User: Which surface does this nanobody cover on its target, an SH3 domain-containing protein from Streptomyces?

Target: MLGATVLTLGTILAATPVAGATDTVARDGRPAVENRGDFAVERSFTTWATNVNVRHNNADYARCNNSPSVANCPNVRGKVNPGESFEAWCQKRGSQTVGGNPYWVYIIRPNFSGWMASYYVDYPDHVLPDTPFC

Starting nanobody: QLQLVESGGGLVQAGGSMRLSCAASRNTFLDIMGWHRQAPGKQRELVAKIIDEIPFYADSVKGRFTISRDNTKNTVYLQMNSLKVEDTAVYYCAAFGTRTRKSYWGQGTQVTVSS

Folding the sequences together gives this model.
Amino acid sequence: MLGATVLTLGTILAATPVAGATDTVARDGRPAVENRGDFAVERSFTTWATNVNVRHNNADYARCNNSPSVANCPNVRGKVNPGESFEAWCQKRGSQTVGGNPYWVYIIRPNFSGWMASYYVDYPDHVLPDTPFC
Amino acid sequence: QLQLVESGGGLVQAGGSMRLSCAASRNTFLDIMGWHRQAPGKQRELVAKIIDEIPFYADSVKGRFTISRDNTKNTVYLQMNSLKVEDTAVYYCAAFGTRTRKSYWGQGTQVTVSS
């Protein structure tokens, strides 16, 4: 019997492009996760709010770091606005809930770093992705 | 030109302890400091890093190593306890200035853990 059914599957080169370039940018605009050997943080975020305070305690780092809040972190080191990305170092529950969100994130900008209430991060959940707990 | 000057290192028995120190020659622009290591035949890996007294550790060293920083001297320390043969590597001090986006590396110091 004639069994010469040649469905030539087009042998597409299944060369998935090794799309290093397309993997080098996260959807929030920062370079892809691959840490630089120089301590690059894993992920960038933005804020939905204007003039968001970034805080620390210049006299008592431990008080602020152990339990972030406005009271424990009285010094404003800088502000962030929409369109100004920042890198997340780590996150934890603070002693002050802001907008129903008990988490705070330690963020890094070129000119300042400090704690920010996670409520203001442009992300739908309380806990941020790709951001370790400290 | 900023320089990172490492001290410490050497030979230690498994289960022992050792402390590494690294001082920056200038006291500015070093927001992040830390340690990487490279064992023979392996890629350089992060050991620990610190910003504003908030440490981060590689999983392989958590609970055994402690990073700390003296803000008045711009000096970072790595206290290594419960050392294992697998910790044998060249340890590099590193720093990063967030404003300048520049990375700095020390020359490295050998740590050898003997069984």

Reply: It covers a largely hydrophobic patch formed by the target's strand residues Trp89, Tyr106, Ile108 and Trp115, along with loop residues Phe39, Pro110 and Pro132. Target Arg77 and Glu87 offer salt bridges. The nanobody lays CDR2 over the strands, reaches Pro110 with CDR3, and surrounds Phe39 with both CDR and framework residues. Numbering is sequential along each chain, not by an antibody scheme. All structures and binding effects here are computed rather than measured.

User: The first step is Ile51Leu/Glu53Gly in CDR2. Ile51 rests against target Trp89, Tyr106 and Ile108, and Glu53 against target Tyr61. Should this pair be avoided?

Reply: No, it boosts predicted binding, and both mutations carry forward. Leu51 keeps the same three partners, while Gly53 only grazes target Tyr61 and Asn65. The pose shifts, and binder Thr98 stops packing against target Pro110. Leucine may fit better, or glycine may relax the loop; this step cannot separate them.

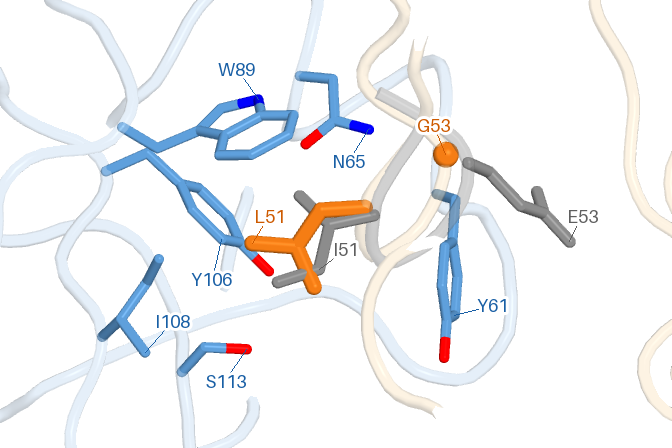
Ile51Leu/Glu53Gly near target Tyr61, Trp89, Tyr106 and Ile108, with the old binder overlaid on the new pose, old side chains gray, new ones orange and target residues blue. Dashes in these pictures mark polar contacts in a single prediction; only those that persist from model to model count as bonds in the text.

User: In CDR3, Thr98 touches target Ile108 and hydrogen-bonds to the Pro110 backbone. Can Thr98Gly out-bind the best design so far?

Reply: No, it is predicted to fall short. Glycine loses both interactions and only brushes Pro110, suggesting that this position needs a side chain.

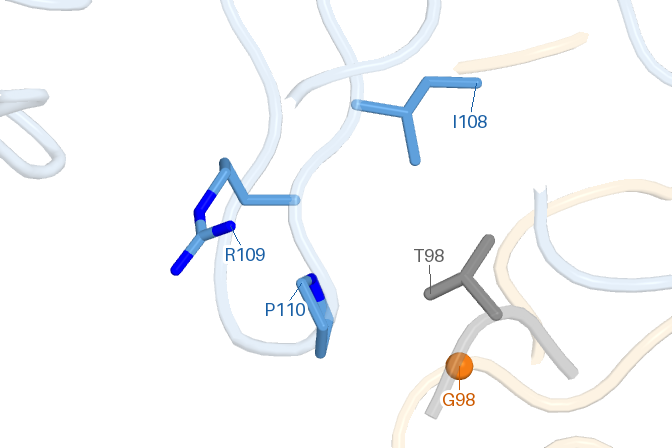
Thr98Gly beside target Ile108, Arg109 and Pro110.

User: Estimate whether Thr98Lys, replacing that same threonine, improves, impairs or maintains binding.

Reply: It likely impairs binding, by the prediction. Lysine still meets target Ile108 and trades the Pro110 hydrogen bond for bonds to target Ser113 and the Arg109 backbone. These may not repay the cost of confining a long, charged side chain.

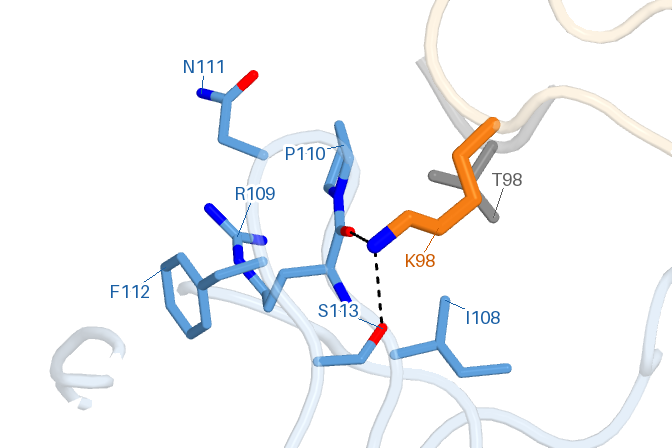
Thr98Lys with target residues Ile108 through Ser113.

User: Phe56 in CDR2 leans on target Pro132. Is the Phe56Leu variant a stronger binder than the best design so far?

Reply: Yes, it is predicted to be much stronger, and the mutation is kept. Leu56 reaches target Trp89 as well as Pro132, and the adjusted pose brings binder Trp105 against target Arg36. The smaller, branched side chain probably nestles between tryptophan and proline more easily than a rigid ring.

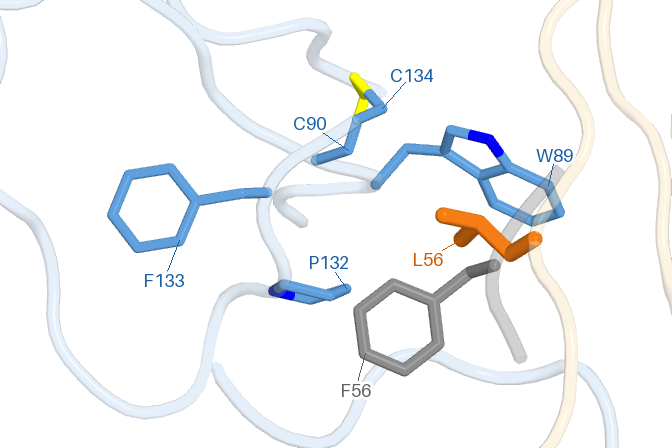
Phe56Leu near target Trp89, Pro132 and Cys134.

User: Binder Leu51 and Leu56 now share target Trp89, among their other partners. How would you describe the impact of Leu51Trp/Leu56Trp?

Reply: Strongly negative, as modelled. Trp51 keeps its neighbors and adds a hydrogen bond to target Ser113, but Trp56 loses Trp89 and scarcely reaches Pro132. Although other hydrogen bonds form, binder Ile54 and Arg99 lose their backbone bonds to the target. The added bulk may pry the loops out of place, though neither mutation can be blamed alone.

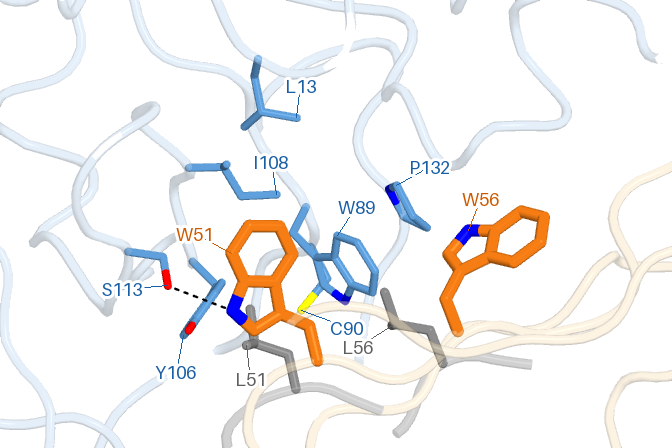
Leu51Trp/Leu56Trp among target Trp89, Tyr106, Ile108, Ser113 and Pro132.

User: Gly34 in CDR1 makes only faint contact with target Phe39. Should Gly34Ala be avoided?

Reply: Not necessarily; it is predicted to be neutral, and glycine stays. Alanine settles against Phe39 and binder Lys49 bonds to that residue's backbone, but binder Trp105 leaves target Arg36. There seems to be room for a methyl group, without net benefit.

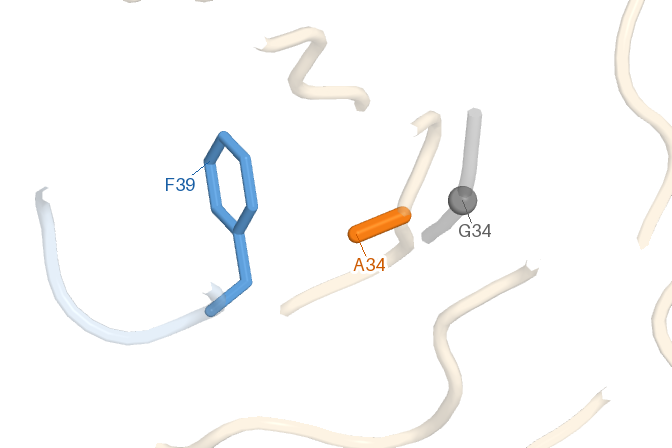
Gly34Ala beside target Phe39.

User: Met33 in CDR1 grazes target Phe39. Ile54 in CDR2 sits among target Asn65, Trp89, Cys90, Tyr106, Trp115 and Cys134, with a backbone hydrogen bond to Trp89. Can Met33Leu/Ile54Trp out-bind the best design so far?

Reply: No, its computed binding falls far short. The nanobody adopts a different pose, with no lasting contact from Leu33. Trp54 loses Asn65, Trp115 and the hydrogen bond. Tryptophan is plausibly too large for this pocket, though Met33Leu may contribute.

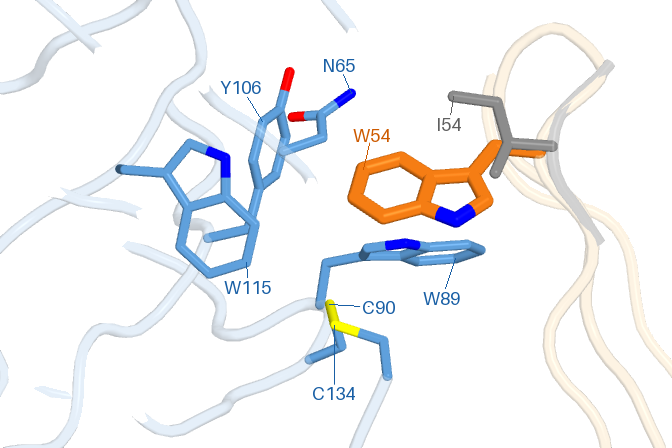
Ile54Trp near target Asn65, Trp89, Tyr106 and Trp115, with the old binder overlaid on the new pose.

User: Lys49 in CDR2 lies against target Phe39 and Trp89. Estimate whether Lys49Met improves, impairs or maintains binding.

Reply: It is expected to impair binding. Methionine keeps both aromatic partners and adds target Thr11, so lost packing does not explain the result. Lysine's positive charge may matter, since cations can interact favorably with aromatic rings.

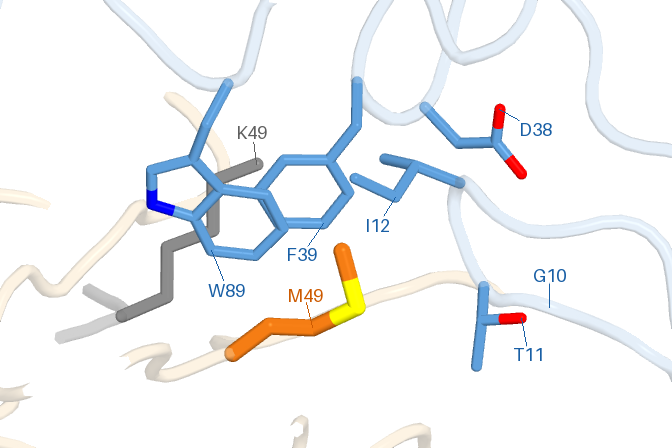
Lys49Met with target Thr11, Phe39 and Trp89.

User: Binder Thr98 currently touches target Ile108 and Pro110, bonding to the latter's backbone. Is the Thr98Pro variant a stronger binder than the best design so far?

Reply: No, it is predicted to be equivalent, so threonine remains. Proline retains only Ile108. Elsewhere, binder Lys49 gains a salt bridge to target Glu42 and binder Phe96 meets target Ala40, while the contact with target Arg36 goes. Taken with glycine and lysine, this suggests that a compact side chain against Ile108 matters more than the hydrogen bond.

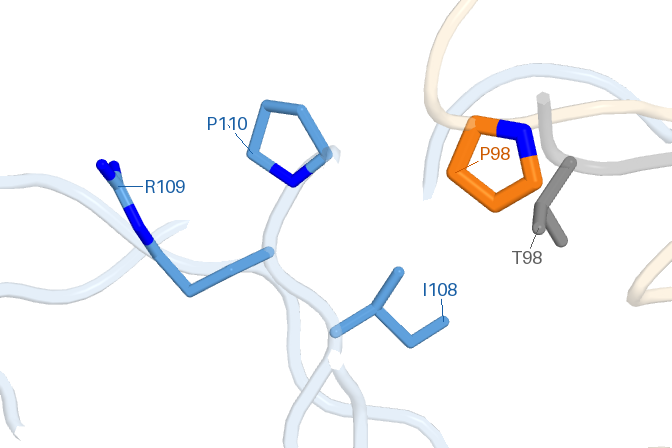
Thr98Pro beside target Ile108, Arg109 and Pro110.

User: How would you describe the impact of Lys49Glu, which reverses the binder's charge beside target Phe39 and Trp89?

Reply: Sharply negative, according to the prediction. Glu49 keeps Trp89 and forms a salt bridge with target Arg30, but loses Phe39, and binder Trp105 parts from target Arg36. Neutral methionine fares worse than lysine and negative glutamate far worse, which points to a preference for positive charge.

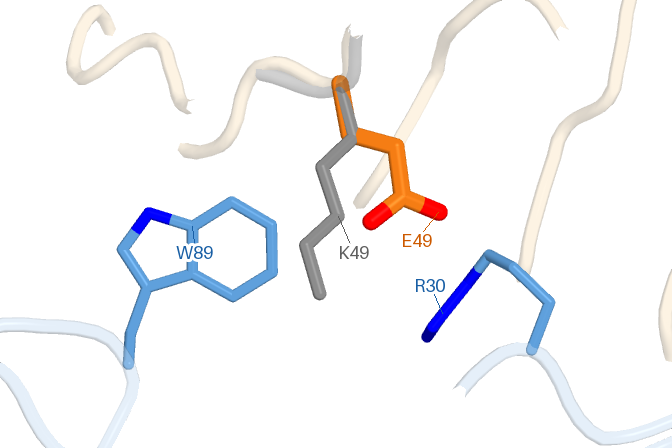
Lys49Glu near target Arg30 and Trp89, with the old binder overlaid on the new pose.

User: Binder Ile54 occupies the pocket lined by target Trp89, Tyr106 and Trp115. Should Ile54Glu be avoided?

Reply: Yes, predicted binding drops. Glutamate keeps the backbone bond and most contacts, losing Tyr106 while gaining a salt bridge to target Lys92. Stripping water from a carboxylate in this aromatic pocket probably costs more than the bridge returns.

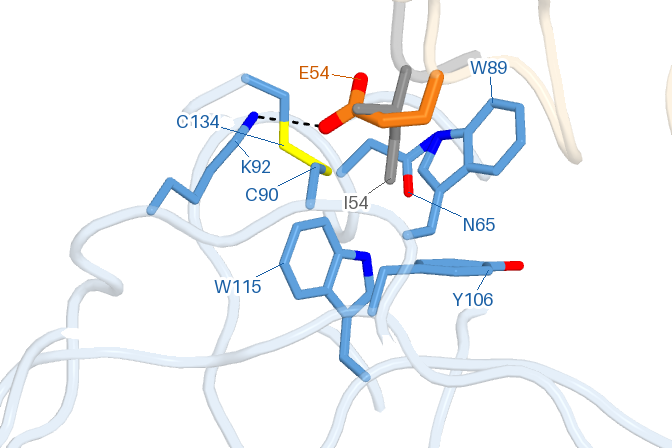
Ile54Glu among target Trp89, Lys92, Tyr106 and Trp115.

User: Binder Leu51 covers target Trp89, Tyr106 and Ile108. Its neighbor Asp52 touches target Tyr61, hydrogen-bonds with Asn65 and Tyr106, and forms a salt bridge with Arg77. Can Leu51Glu/Asp52Arg out-bind the best design so far?

Reply: No, it is predicted to fall far short. No reliable pose emerges, so its contacts are unknown. In the earlier pose, arginine would face the like-charged Arg77 and glutamate a hydrophobic surface; either could be responsible.

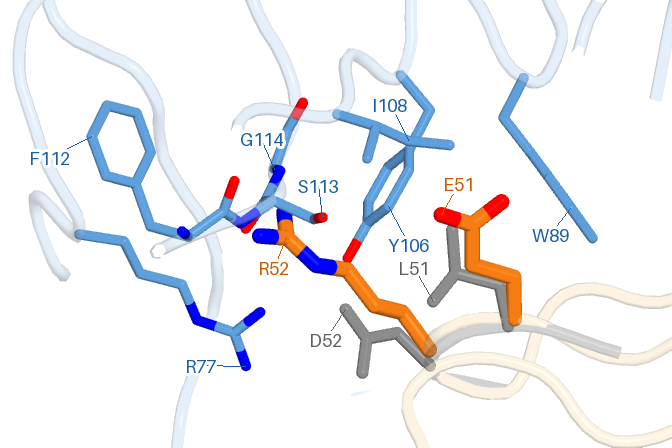
Leu51Glu/Asp52Arg overlaid on the earlier design's pose, near target Arg77, Trp89, Tyr106 and Ile108.

User: Leu51Val/Phe96Val shrinks that same leucine and a CDR3 residue resting on target Phe39. Estimate whether it improves, impairs or maintains binding.

Reply: The prediction is that it impairs binding. Val96 still meets Phe39, but Val51 no longer reaches target Ile108. The nanobody gains polar contacts with target Glu42 and His56 and loses Arg36. Valine may be too short at position 51, although the two effects are not separated.

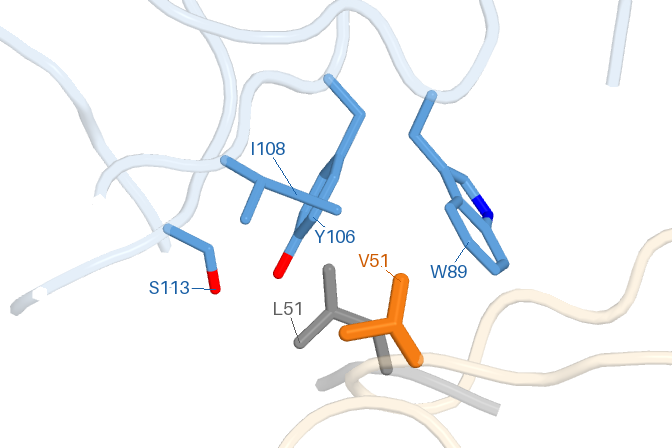
Leu51Val near target Trp89, Tyr106, Ile108 and Ser113.

User: In CDR3, Phe96 contacts target Phe39, and Ser103 skims target Arg36. Is the Phe96Leu/Ser103Glu variant a stronger binder than the best design so far?

Reply: No, its modelled binding is equivalent, and neither mutation is kept. Leu96 holds on to Phe39, while Glu103 only brushes target Ala40. Binder Lys49 gains a bond to the Phe39 backbone as binder Trp105 loses Arg36. An aromatic ring appears dispensable at position 96, at least in this pairing.

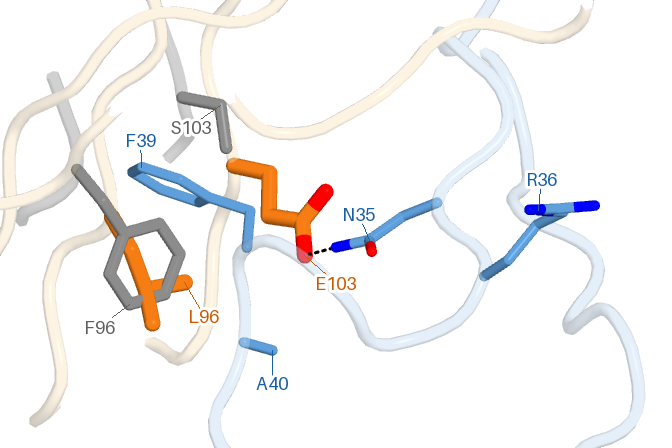
Phe96Leu/Ser103Glu with target Asn35, Arg36, Phe39 and Ala40.

User: Binder Gly53 grazes target Asn65, and binder Leu56 sits against target Trp89 and Pro132. How would you describe the impact of Gly53Lys/Leu56Glu?

Reply: Very negative, in the prediction. Lys53 picks up target Tyr61, but Glu56 hardly reaches either of leucine's partners. Binder Arg99 loses its backbone bond to target Pro110, and the contact with target Arg36 disappears. Lost hydrophobic packing at position 56 is a plausible cause, though replacing the flexible glycine may also hurt.

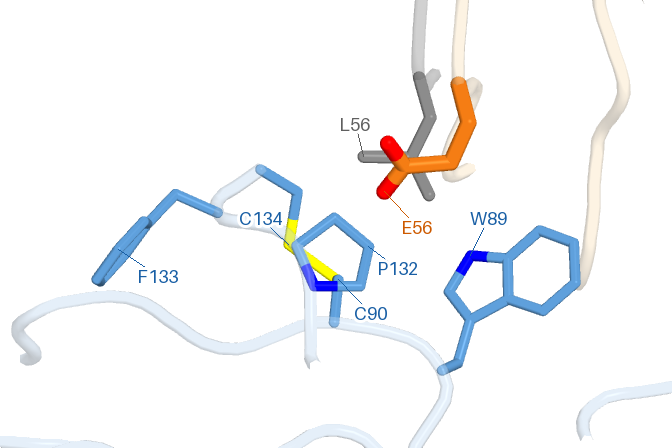
Leu56Glu near target Trp89, Pro132 and Cys134.

User: Which design comes out best overall?

Reply: The one carrying Ile51Leu/Glu53Gly/Phe56Leu. It is predicted to bind far better than the starting nanobody, with a confidently modelled interface.

Final nanobody: QLQLVESGGGLVQAGGSMRLSCAASRNTFLDIMGWHRQAPGKQRELVAKILDGIPLYADSVKGRFTISRDNTKNTVYLQMNSLKVEDTAVYYCAAFGTRTRKSYWGQGTQVTVSS

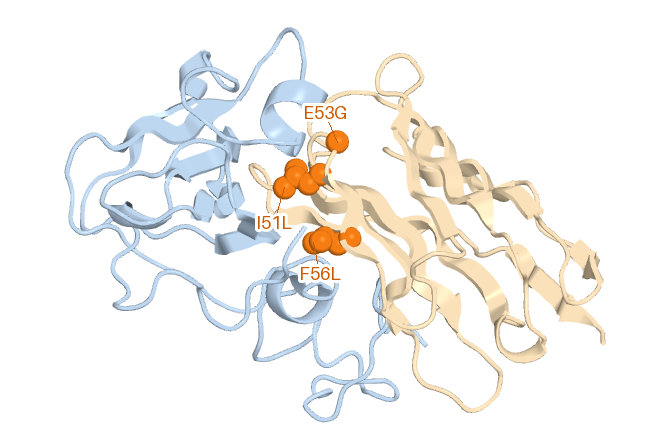
The whole final complex, with the target pale blue, the binder pale orange and the side chains changed by Ile51Leu/Glu53Gly/Phe56Leu as orange spheres.

User: What does this target want from a binder?

Reply: The predictions favor medium-sized aliphatic side chains around target Trp89, supplied by binder Leu51, Ile54 and Leu56, with the clearest single gain at position 56. They also favor a positive residue at binder position 49, beside target Phe39 and Trp89, and a compact one, threonine or proline, at 98 against target Ile108. A hydrophobic residue at 96 covers Phe39. Binder Asp52 and Arg101 pair with target Arg77 and Glu87, though neither bridge is tested alone.

The predictions argue against glutamate at 49 or 54, methionine at 49, and glycine or lysine at 98. Paired mutations also caution against tryptophan at 51, 54 or 56, glutamate at 51 or 56, and charge reversal at 52. Overall, they favor a snug hydrophobic fit over extra hydrogen bonds or salt bridges bought at its expense.